The target is a protein-tyrosine-phosphatase from Bifidobacterium, and the binder is a helical minibinder of 67 residues.

Target sequence: MKILFVCTGNICRSPMGELLFPRFIADPAITVRSAGTHGLIDHPIAKHSGELMRHDGIDPSAFRSRRLTPAIAQDADLILCFEKAQRADIVTMAPAKHRRTFVLPDFANACSYCAKAGYVRGGSPAARLESVIANADLARPLLPPVHDVADPQGKDTPAFITAHNEIVTALNAIALAVR

Starting binder sequence: SNYKKMIKYAKKVMSESNYRKFMSYLSVVTYGPKFYPKVLKEVKKDLSKKETKIFKKVFRKYLEENQ

Folding the sequences together gives this model.
């Protein structure tokens, strides 16, 4: 299963999703990458995001940003973005992925709902994620409104901590449902 | 909320197959309310008159609770 985190620049939010995900969910069948809808090309992680990754015990120095393309989007099995507007851009670029593209907190809510409802099935985290994707239509009308993870770009440390903590909270909820 | 209670009622009174269709259509209109006229046309083809009435009522309540 190929998981793709997508934000705008691929330097602030989606690198944290990519780097943090293996800490919450370990499955040899899962690979995690990231891209940006208007991604910088071959740039390091944003300074504040990199500081937060190091604080979490993750070395971000090898991370390099990239721009989302139709080919990158079409290769992904699950696409996790940070804003409704990013989801709209991704689905416009890759219409066949509309049922596999979610705003990260919304997908975490779908996972939690599906786990409680008995829709999470399979022998591995990857299989359980596929089960959530397959049953997301049963969850969506019963979930809270979609919550964006605000763009911290151009802001100071508190905005990056807020985004980081929302990402960690969402990843923890996903892990509780599929681990 | 009242609209979630109506969904519980729909689950109780519909077949599994029709409940999944109902929820799939509802997922589309709660994500994009502008699609309601086109989705309602398909609901009328796929679901009974009673089930269509439930769909309309649930979506109206959703709009009231999420404005």

The site centers on a helical stretch of the target that includes Asp137, Leu138, Arg140, Pro141 and Leu142, with Arg87 on another helix. The binder meets it with its first two helices. All structures and outcomes here come from computation, not from experiment. Each mutant is compared with the baseline, the best design up to that point.

Does p.Met23Ala improve the fit with the target? No, predicted binding worsens. In the second helix of the starting binder, Met23 rests against the target's Leu138, Pro141 and Leu142. The alanine mutant cannot be placed reliably on the target, probably because a methyl group is too short to cover this nonpolar patch.

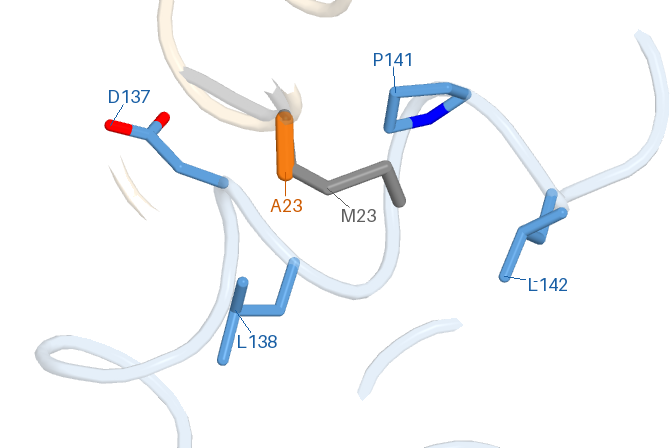
p.Met23Ala overlaid on the baseline pose near Leu138, Pro141 and Leu142, with the old side chain gray, the new one orange and target residues blue. The close-ups each come from a single predicted structure, whose polar contacts are dashed; only those that persist from model to model count as bonds in the text.

Should p.Arg20Asp go into affinity maturation? No, it is expected to undermine binding. The binder's Arg20, also in helix 2, hydrogen-bonds to the target's Asn135 and lies against Leu138. The mutant's position is uncertain. Aspartate reverses the charge and lacks the long stem that lets arginine pack on a leucine, and either could matter.

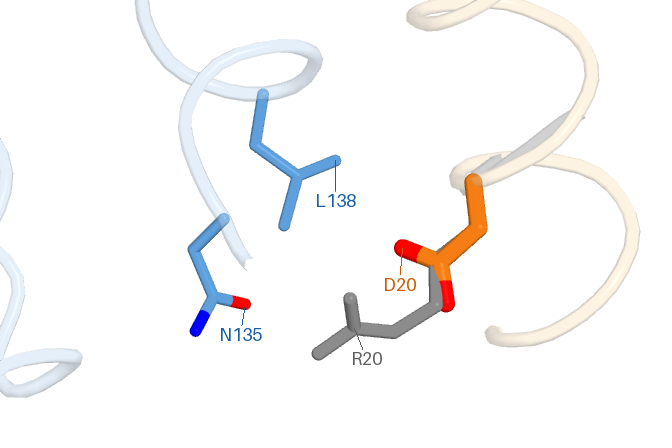
p.Arg20Asp overlaid on the baseline pose, with the target's Asn135 and Leu138.

Would p.Lys4Leu compromise the binder's hold? Unlikely; the predicted hold tightens. Lys4, in helix 1, touches the target's Leu142 and hydrogen-bonds to its backbone. Leucine gives up the bond but keeps the packing, while the binder's Tyr3 gains packing on the target's Pro141, and its Ser24 on Asp137. Leucine against leucine seems the better match, and the edit joins the baseline.

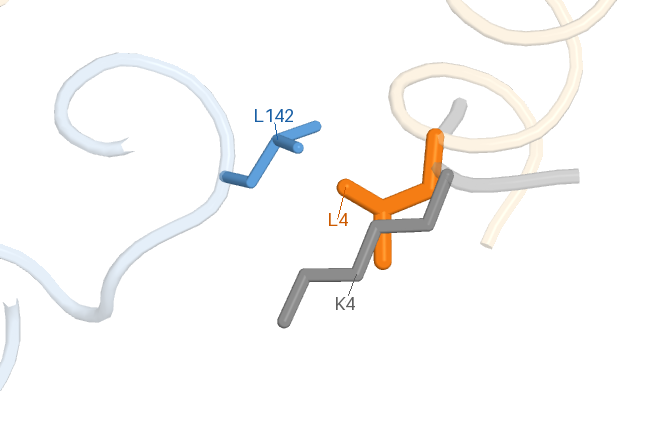
p.Lys4Leu beside the target's Leu142.

Is p.Leu26Glu one to keep or toss? Toss; modelled binding is much worse. The binder's Leu26 sits in helix 2 against the target's Pro141, and with glutamate no dependable pose emerges. A proline ring offers a carboxylate nothing to replace the water it must shed, which may explain the loss.

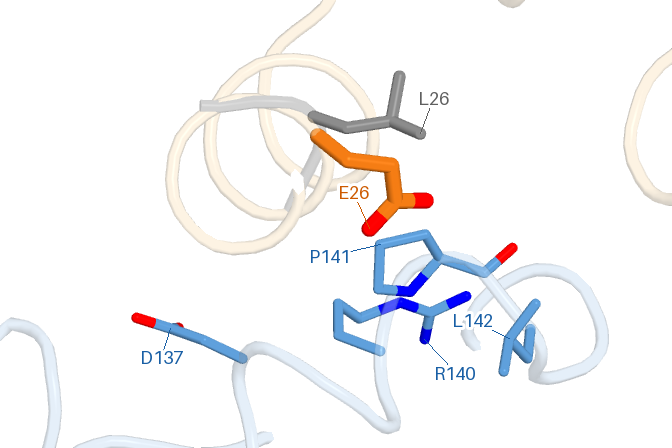
p.Leu26Glu overlaid on the baseline pose, with the target's Asp137, Arg140, Pro141 and Leu142.

Do p.Tyr19Trp, p.Arg20Tyr and p.Tyr31Trp together disrupt the association? Yes, severely, by prediction. In the baseline's helix 2, Tyr19 and Arg20 lean on the target's Leu138. Tyr31 nestles among the target's Arg87, Arg140 and Val146, hydrogen-bonding to Asp106 and the Val103 backbone. The mutant has no clear placement. Bulkier rings may crowd the interface, but no single edit can be blamed.

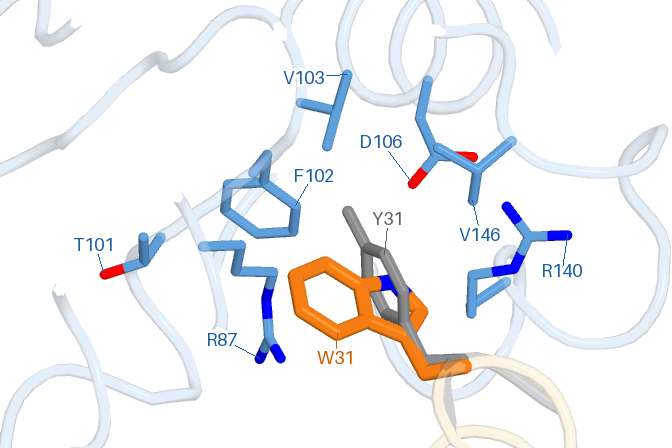
p.Tyr31Trp overlaid on the baseline pose, among the target's Arg87, Val103, Asp106, Arg140 and Val146.

Does p.Tyr31Asp make the surfaces more complementary? No, computed binding falls sharply, and the pose becomes uncertain. Aspartate might seem suited to the two target arginines, but it has no ring to pack against them and brings negative charge toward the target's Asp106. This pocket appears to prefer tyrosine's combination of ring and hydroxyl.

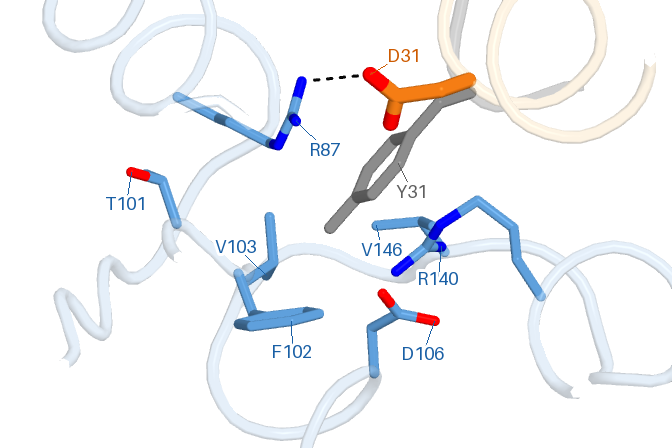
p.Tyr31Asp with the target's Arg87, Val103, Asp106, Arg140 and Val146.

Does p.Thr30Arg belong in affinity maturation? Yes, it is predicted to boost binding. Thr30, in helix 2, only grazes the target's Arg140 and Pro141. Arginine packs on Pro141 and hydrogen-bonds to the backbone of Arg140, Pro141, Leu143 and Pro144, where the target's helix gives way to a loop. Helix ends expose carbonyl oxygens, likely partners for arginine's guanidinium group. The binder's Ser27 also trades packing on Arg140 for a hydrogen bond. The edit is carried forward.

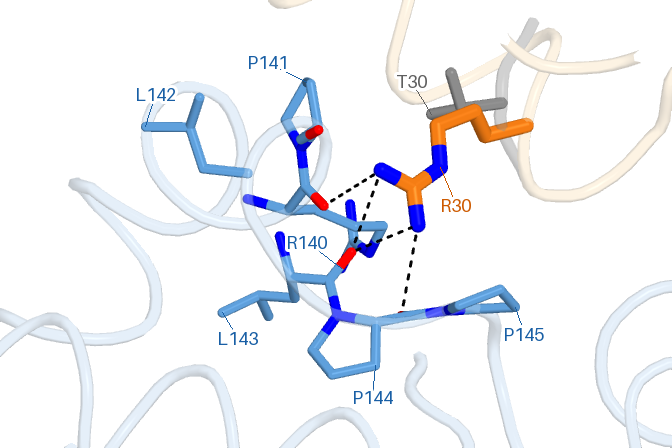
p.Thr30Arg beside the target's stretch from Arg140 to Pro145.

Is p.Val28Glu likely to loosen the hold? No, the modelled hold becomes much tighter. Val28, in helix 2, has no lasting contact with the target, whereas glutamate forms a salt bridge with the target's Arg87. That charge pairing is the likeliest source of the gain. The binder's Ser27 also engages Asp137, and its Tyr31 swaps a hydrogen bond to the Val103 backbone for one to Arg140. This mutant becomes the baseline.

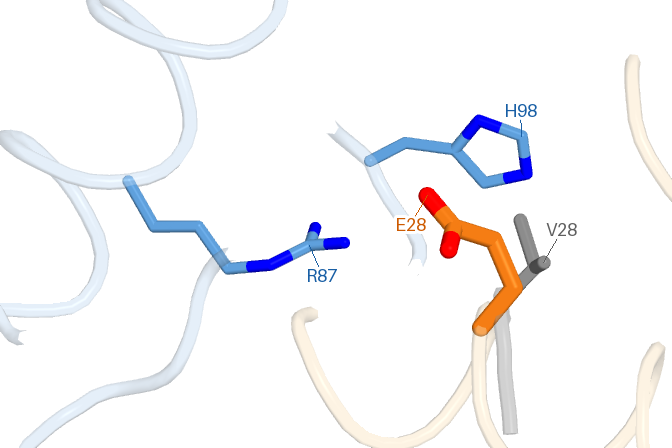
p.Val28Glu with the target's Arg87 and His98.

Keep or toss p.Tyr3His with p.Met23Leu and p.Leu26Asp? Toss; predicted binding drops steeply, leaving no trustworthy pose. All three original residues touch the target's Pro141, and Tyr3 also hydrogen-bonds to its backbone. Aspartate at binder position 26 echoes the earlier glutamate and is a natural suspect, though the other edits may contribute.

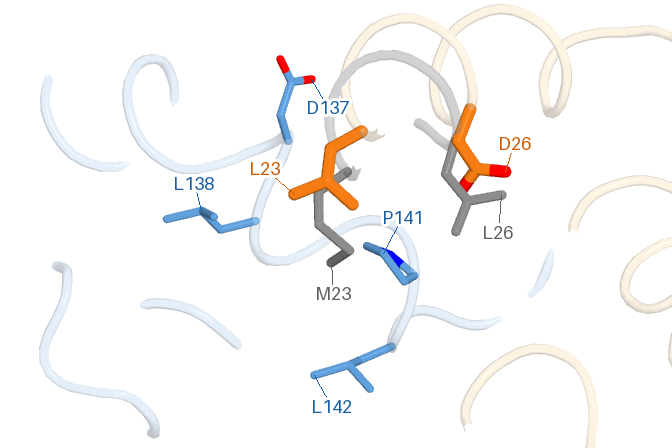
p.Met23Leu and p.Leu26Asp with the target's Asp137, Leu138, Pro141 and Leu142.

Does p.Arg60Lys disturb the association? No, the computed association is about the same. This position in the binder's helix 4 makes no persistent target contact with either side chain, and the positive charge is preserved. The baseline keeps Arg60.

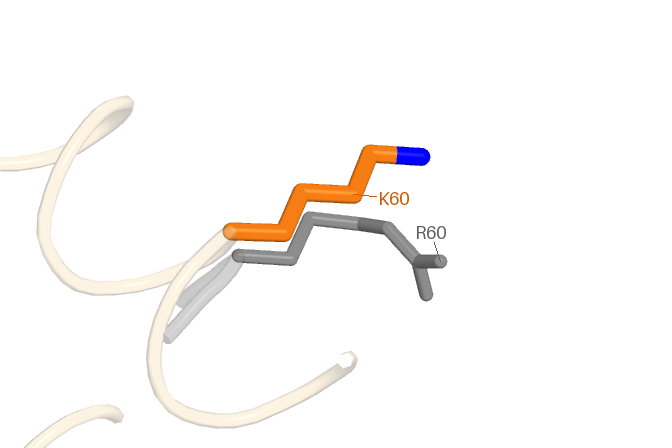
p.Arg60Lys, with no target residue close enough to be drawn.

Does p.Tyr3Arg give a better match to the target? No, binding is predicted to weaken. In helix 1, arginine retains tyrosine's hydrogen bond to the target's Pro141 backbone and adds one to the Leu143 backbone, but the packing on Pro141 disappears. The binder's Arg30 loses its own bond to Pro141 and gains a salt bridge with Asp106, while coming close to the like-charged Arg140. The new polar contacts apparently fail to repay these costs.

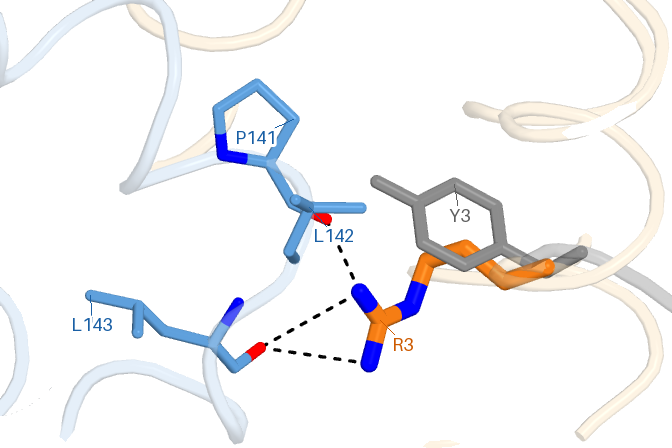
p.Tyr3Arg with the target's Pro141, Leu142 and Leu143.

Should p.Arg30Met advance to affinity maturation? No, it is expected to undermine binding badly. Methionine still packs on the target's Pro141, but cannot reproduce arginine's hydrogen bonds to the backbone, and the binder's Tyr3 loses its hold on Pro141 too. This suggests that arginine's value lies in its polar tip more than its length.

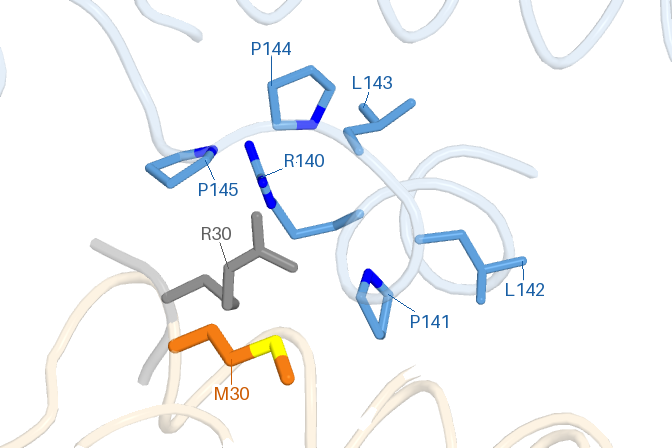
p.Arg30Met beside the target's stretch from Arg140 to Pro145.

Would p.Tyr3Leu, p.Ser24Asp and p.Leu26Arg jointly compromise the hold? Yes, the predicted hold is far weaker and the placement unresolved. The baseline's Ser24 hydrogen-bonds to the target's Arg99 and Asp137, so an aspartate there could repel Asp137. Both other edits replace residues that pack on the target's Pro141, one with a charged side chain. Their separate effects are unknown.

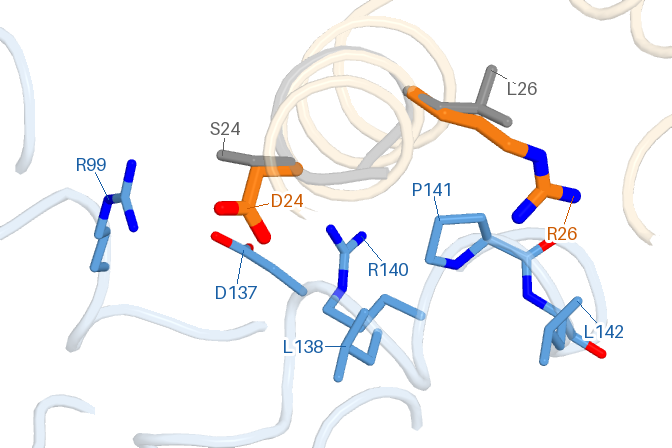
p.Ser24Asp and p.Leu26Arg overlaid on the baseline pose, near the target's Arg99, Asp137 and Pro141.

Are p.Leu4Tyr, p.Ile7Leu and p.Tyr62Phe worth keeping as a set? No, modelled binding worsens. The binder's Tyr4 packs on the target's Leu142 and adds a hydrogen bond to its backbone, and Phe62 in helix 4 settles closer against Pro145. However, Leu7 in helix 1 only brushes Pro141 and Leu142, where isoleucine packed properly. That loss may outweigh the gains, although the edit is not tested alone.

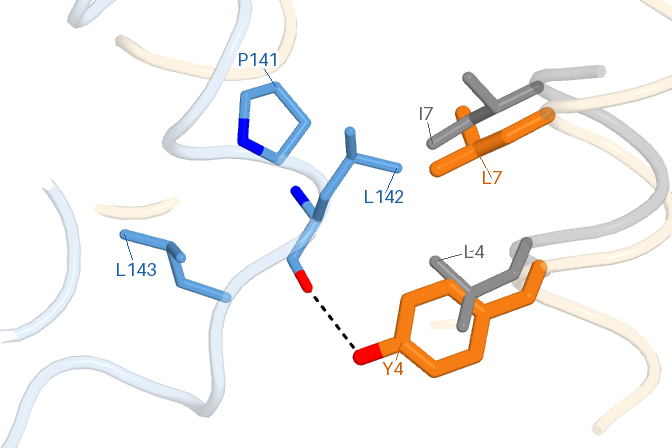
p.Leu4Tyr and p.Ile7Leu with the target's Pro141, Leu142 and Leu143.

Does combining p.Tyr3His, p.Lys5Glu and p.Arg30Val disrupt the association? Yes, greatly, according to the prediction. The binder's His3 keeps the hydrogen bond to the target's Pro141 backbone but not the packing, and position 5 makes no regular contact either way. Val30 loses all of arginine's backbone bonds, and the salt bridge from the binder's Glu28 to Arg87 goes too. The methionine mutant suggests that losing Arg30 could account for much of this.

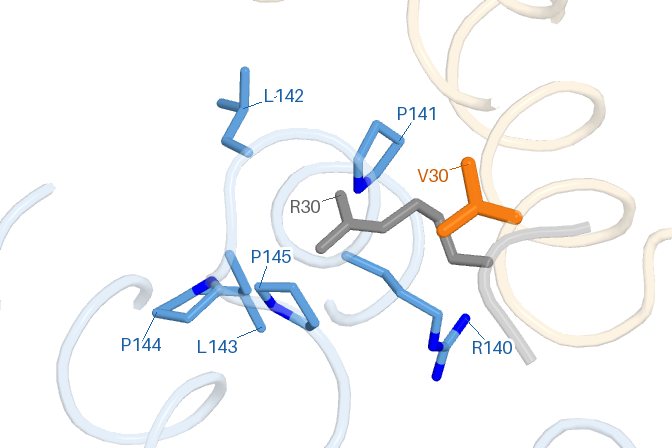
p.Arg30Val beside the target's stretch from Arg140 to Pro145.

Do p.Arg20Glu, p.Ser24Thr and p.Glu28Met improve complementarity? No, computed binding is far poorer, with no convincing pose. Methionine cannot form the salt bridge to the target's Arg87, glutamate puts a negative charge beside Leu138, and threonine adds a methyl group where serine fits against Asp137. Any of these could contribute.

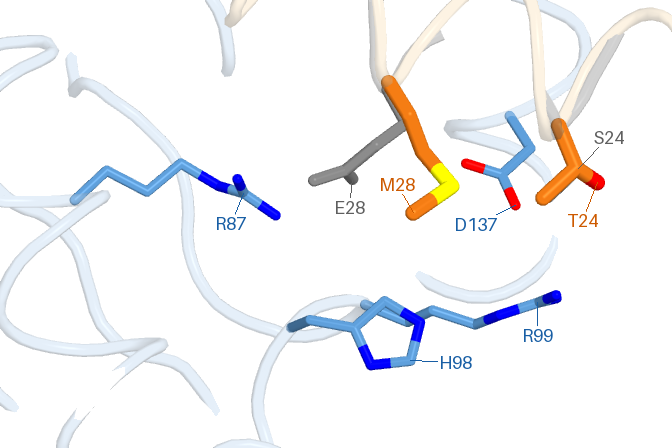
p.Ser24Thr and p.Glu28Met overlaid on the baseline pose, with the target's Arg87, His98, Arg99 and Asp137.

Should p.Gly32Asp, p.Phe35Leu and p.Val58Ala enter affinity maturation together? Yes, they are predicted to strengthen binding. Asp32, in the loop after the binder's helix 2, lightly touches the target's Ala88, while position 35 in helix 3 loses a similarly faint contact. Position 58 in helix 4 has no stable contact before or after. The binder's Tyr31 exchanges its hydrogen bond to Arg140 for one to the Val103 backbone and packs on Asp106. These small shifts do not clearly explain the gain, and all three edits pass into the baseline.

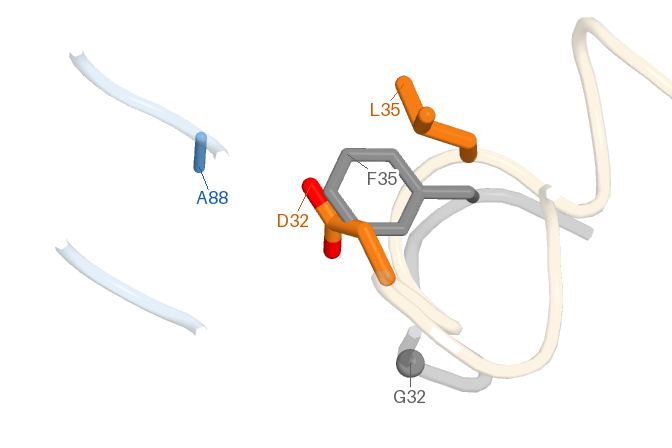
p.Gly32Asp and p.Phe35Leu with the target's Ala88.

Would p.Ile7Val, p.Leu26Ile and p.Tyr62Phe put the hold at risk? Yes, the expected hold is much weaker. The binder's shorter Val7 loses the target's Pro141 and scarcely reaches Leu142. Ile26 still packs on Pro141 and Phe62 only skims Pro145, but the binder's Ser27 lets go of Asp137. Even conservative swaps seem costly here, though their shares cannot be separated, and none is kept.

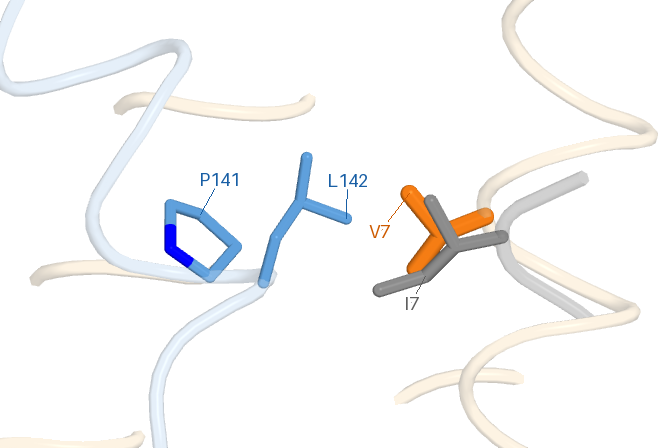
p.Ile7Val with the target's Pro141 and Leu142.

The best design overall carries p.Lys4Leu, p.Val28Glu, p.Thr30Arg, p.Gly32Asp, p.Phe35Leu and p.Val58Ala. It has a confidently modelled interface and is predicted to bind far better than the starting design.

Final binder sequence: SNYLKMIKYAKKVMSESNYRKFMSYLSEVRYDPKLYPKVLKEVKKDLSKKETKIFKKAFRKYLEENQ

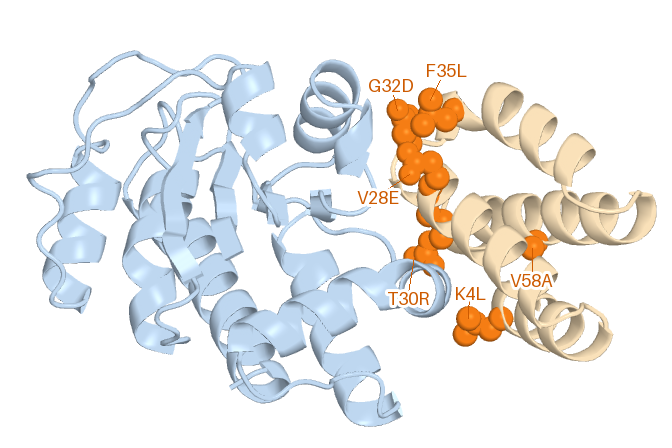
The whole final complex, with the target pale blue, the binder pale orange and side chains that differ from the start as orange spheres.

The predictions favor a binder that covers the target's Leu138, Pro141 and Leu142 with well-fitted nonpolar surface, supplied here by Tyr3, Leu4, Ile7, Met23 and Leu26, along with Tyr19 and the stem of Arg20. Around that patch they favor specific polar partners: arginine at binder position 30 for the target's backbone from Arg140 to Pro144, glutamate at 28 for Arg87, and tyrosine at 31 for the pocket by Val103 and Asp106. The binder's small Ser24 and Ser27 hydrogen-bond to the target's Asp137, though neither is tested alone.

The predictions argue against charge at binder positions 3 and 26, aspartate at 20 or 31, trimming Met23 and replacing Arg30 with a nonpolar residue. Changes to Ile7 also look risky, on evidence from combined edits only. On the nonpolar patch, an extra hydrogen bond does not appear to make up for lost packing.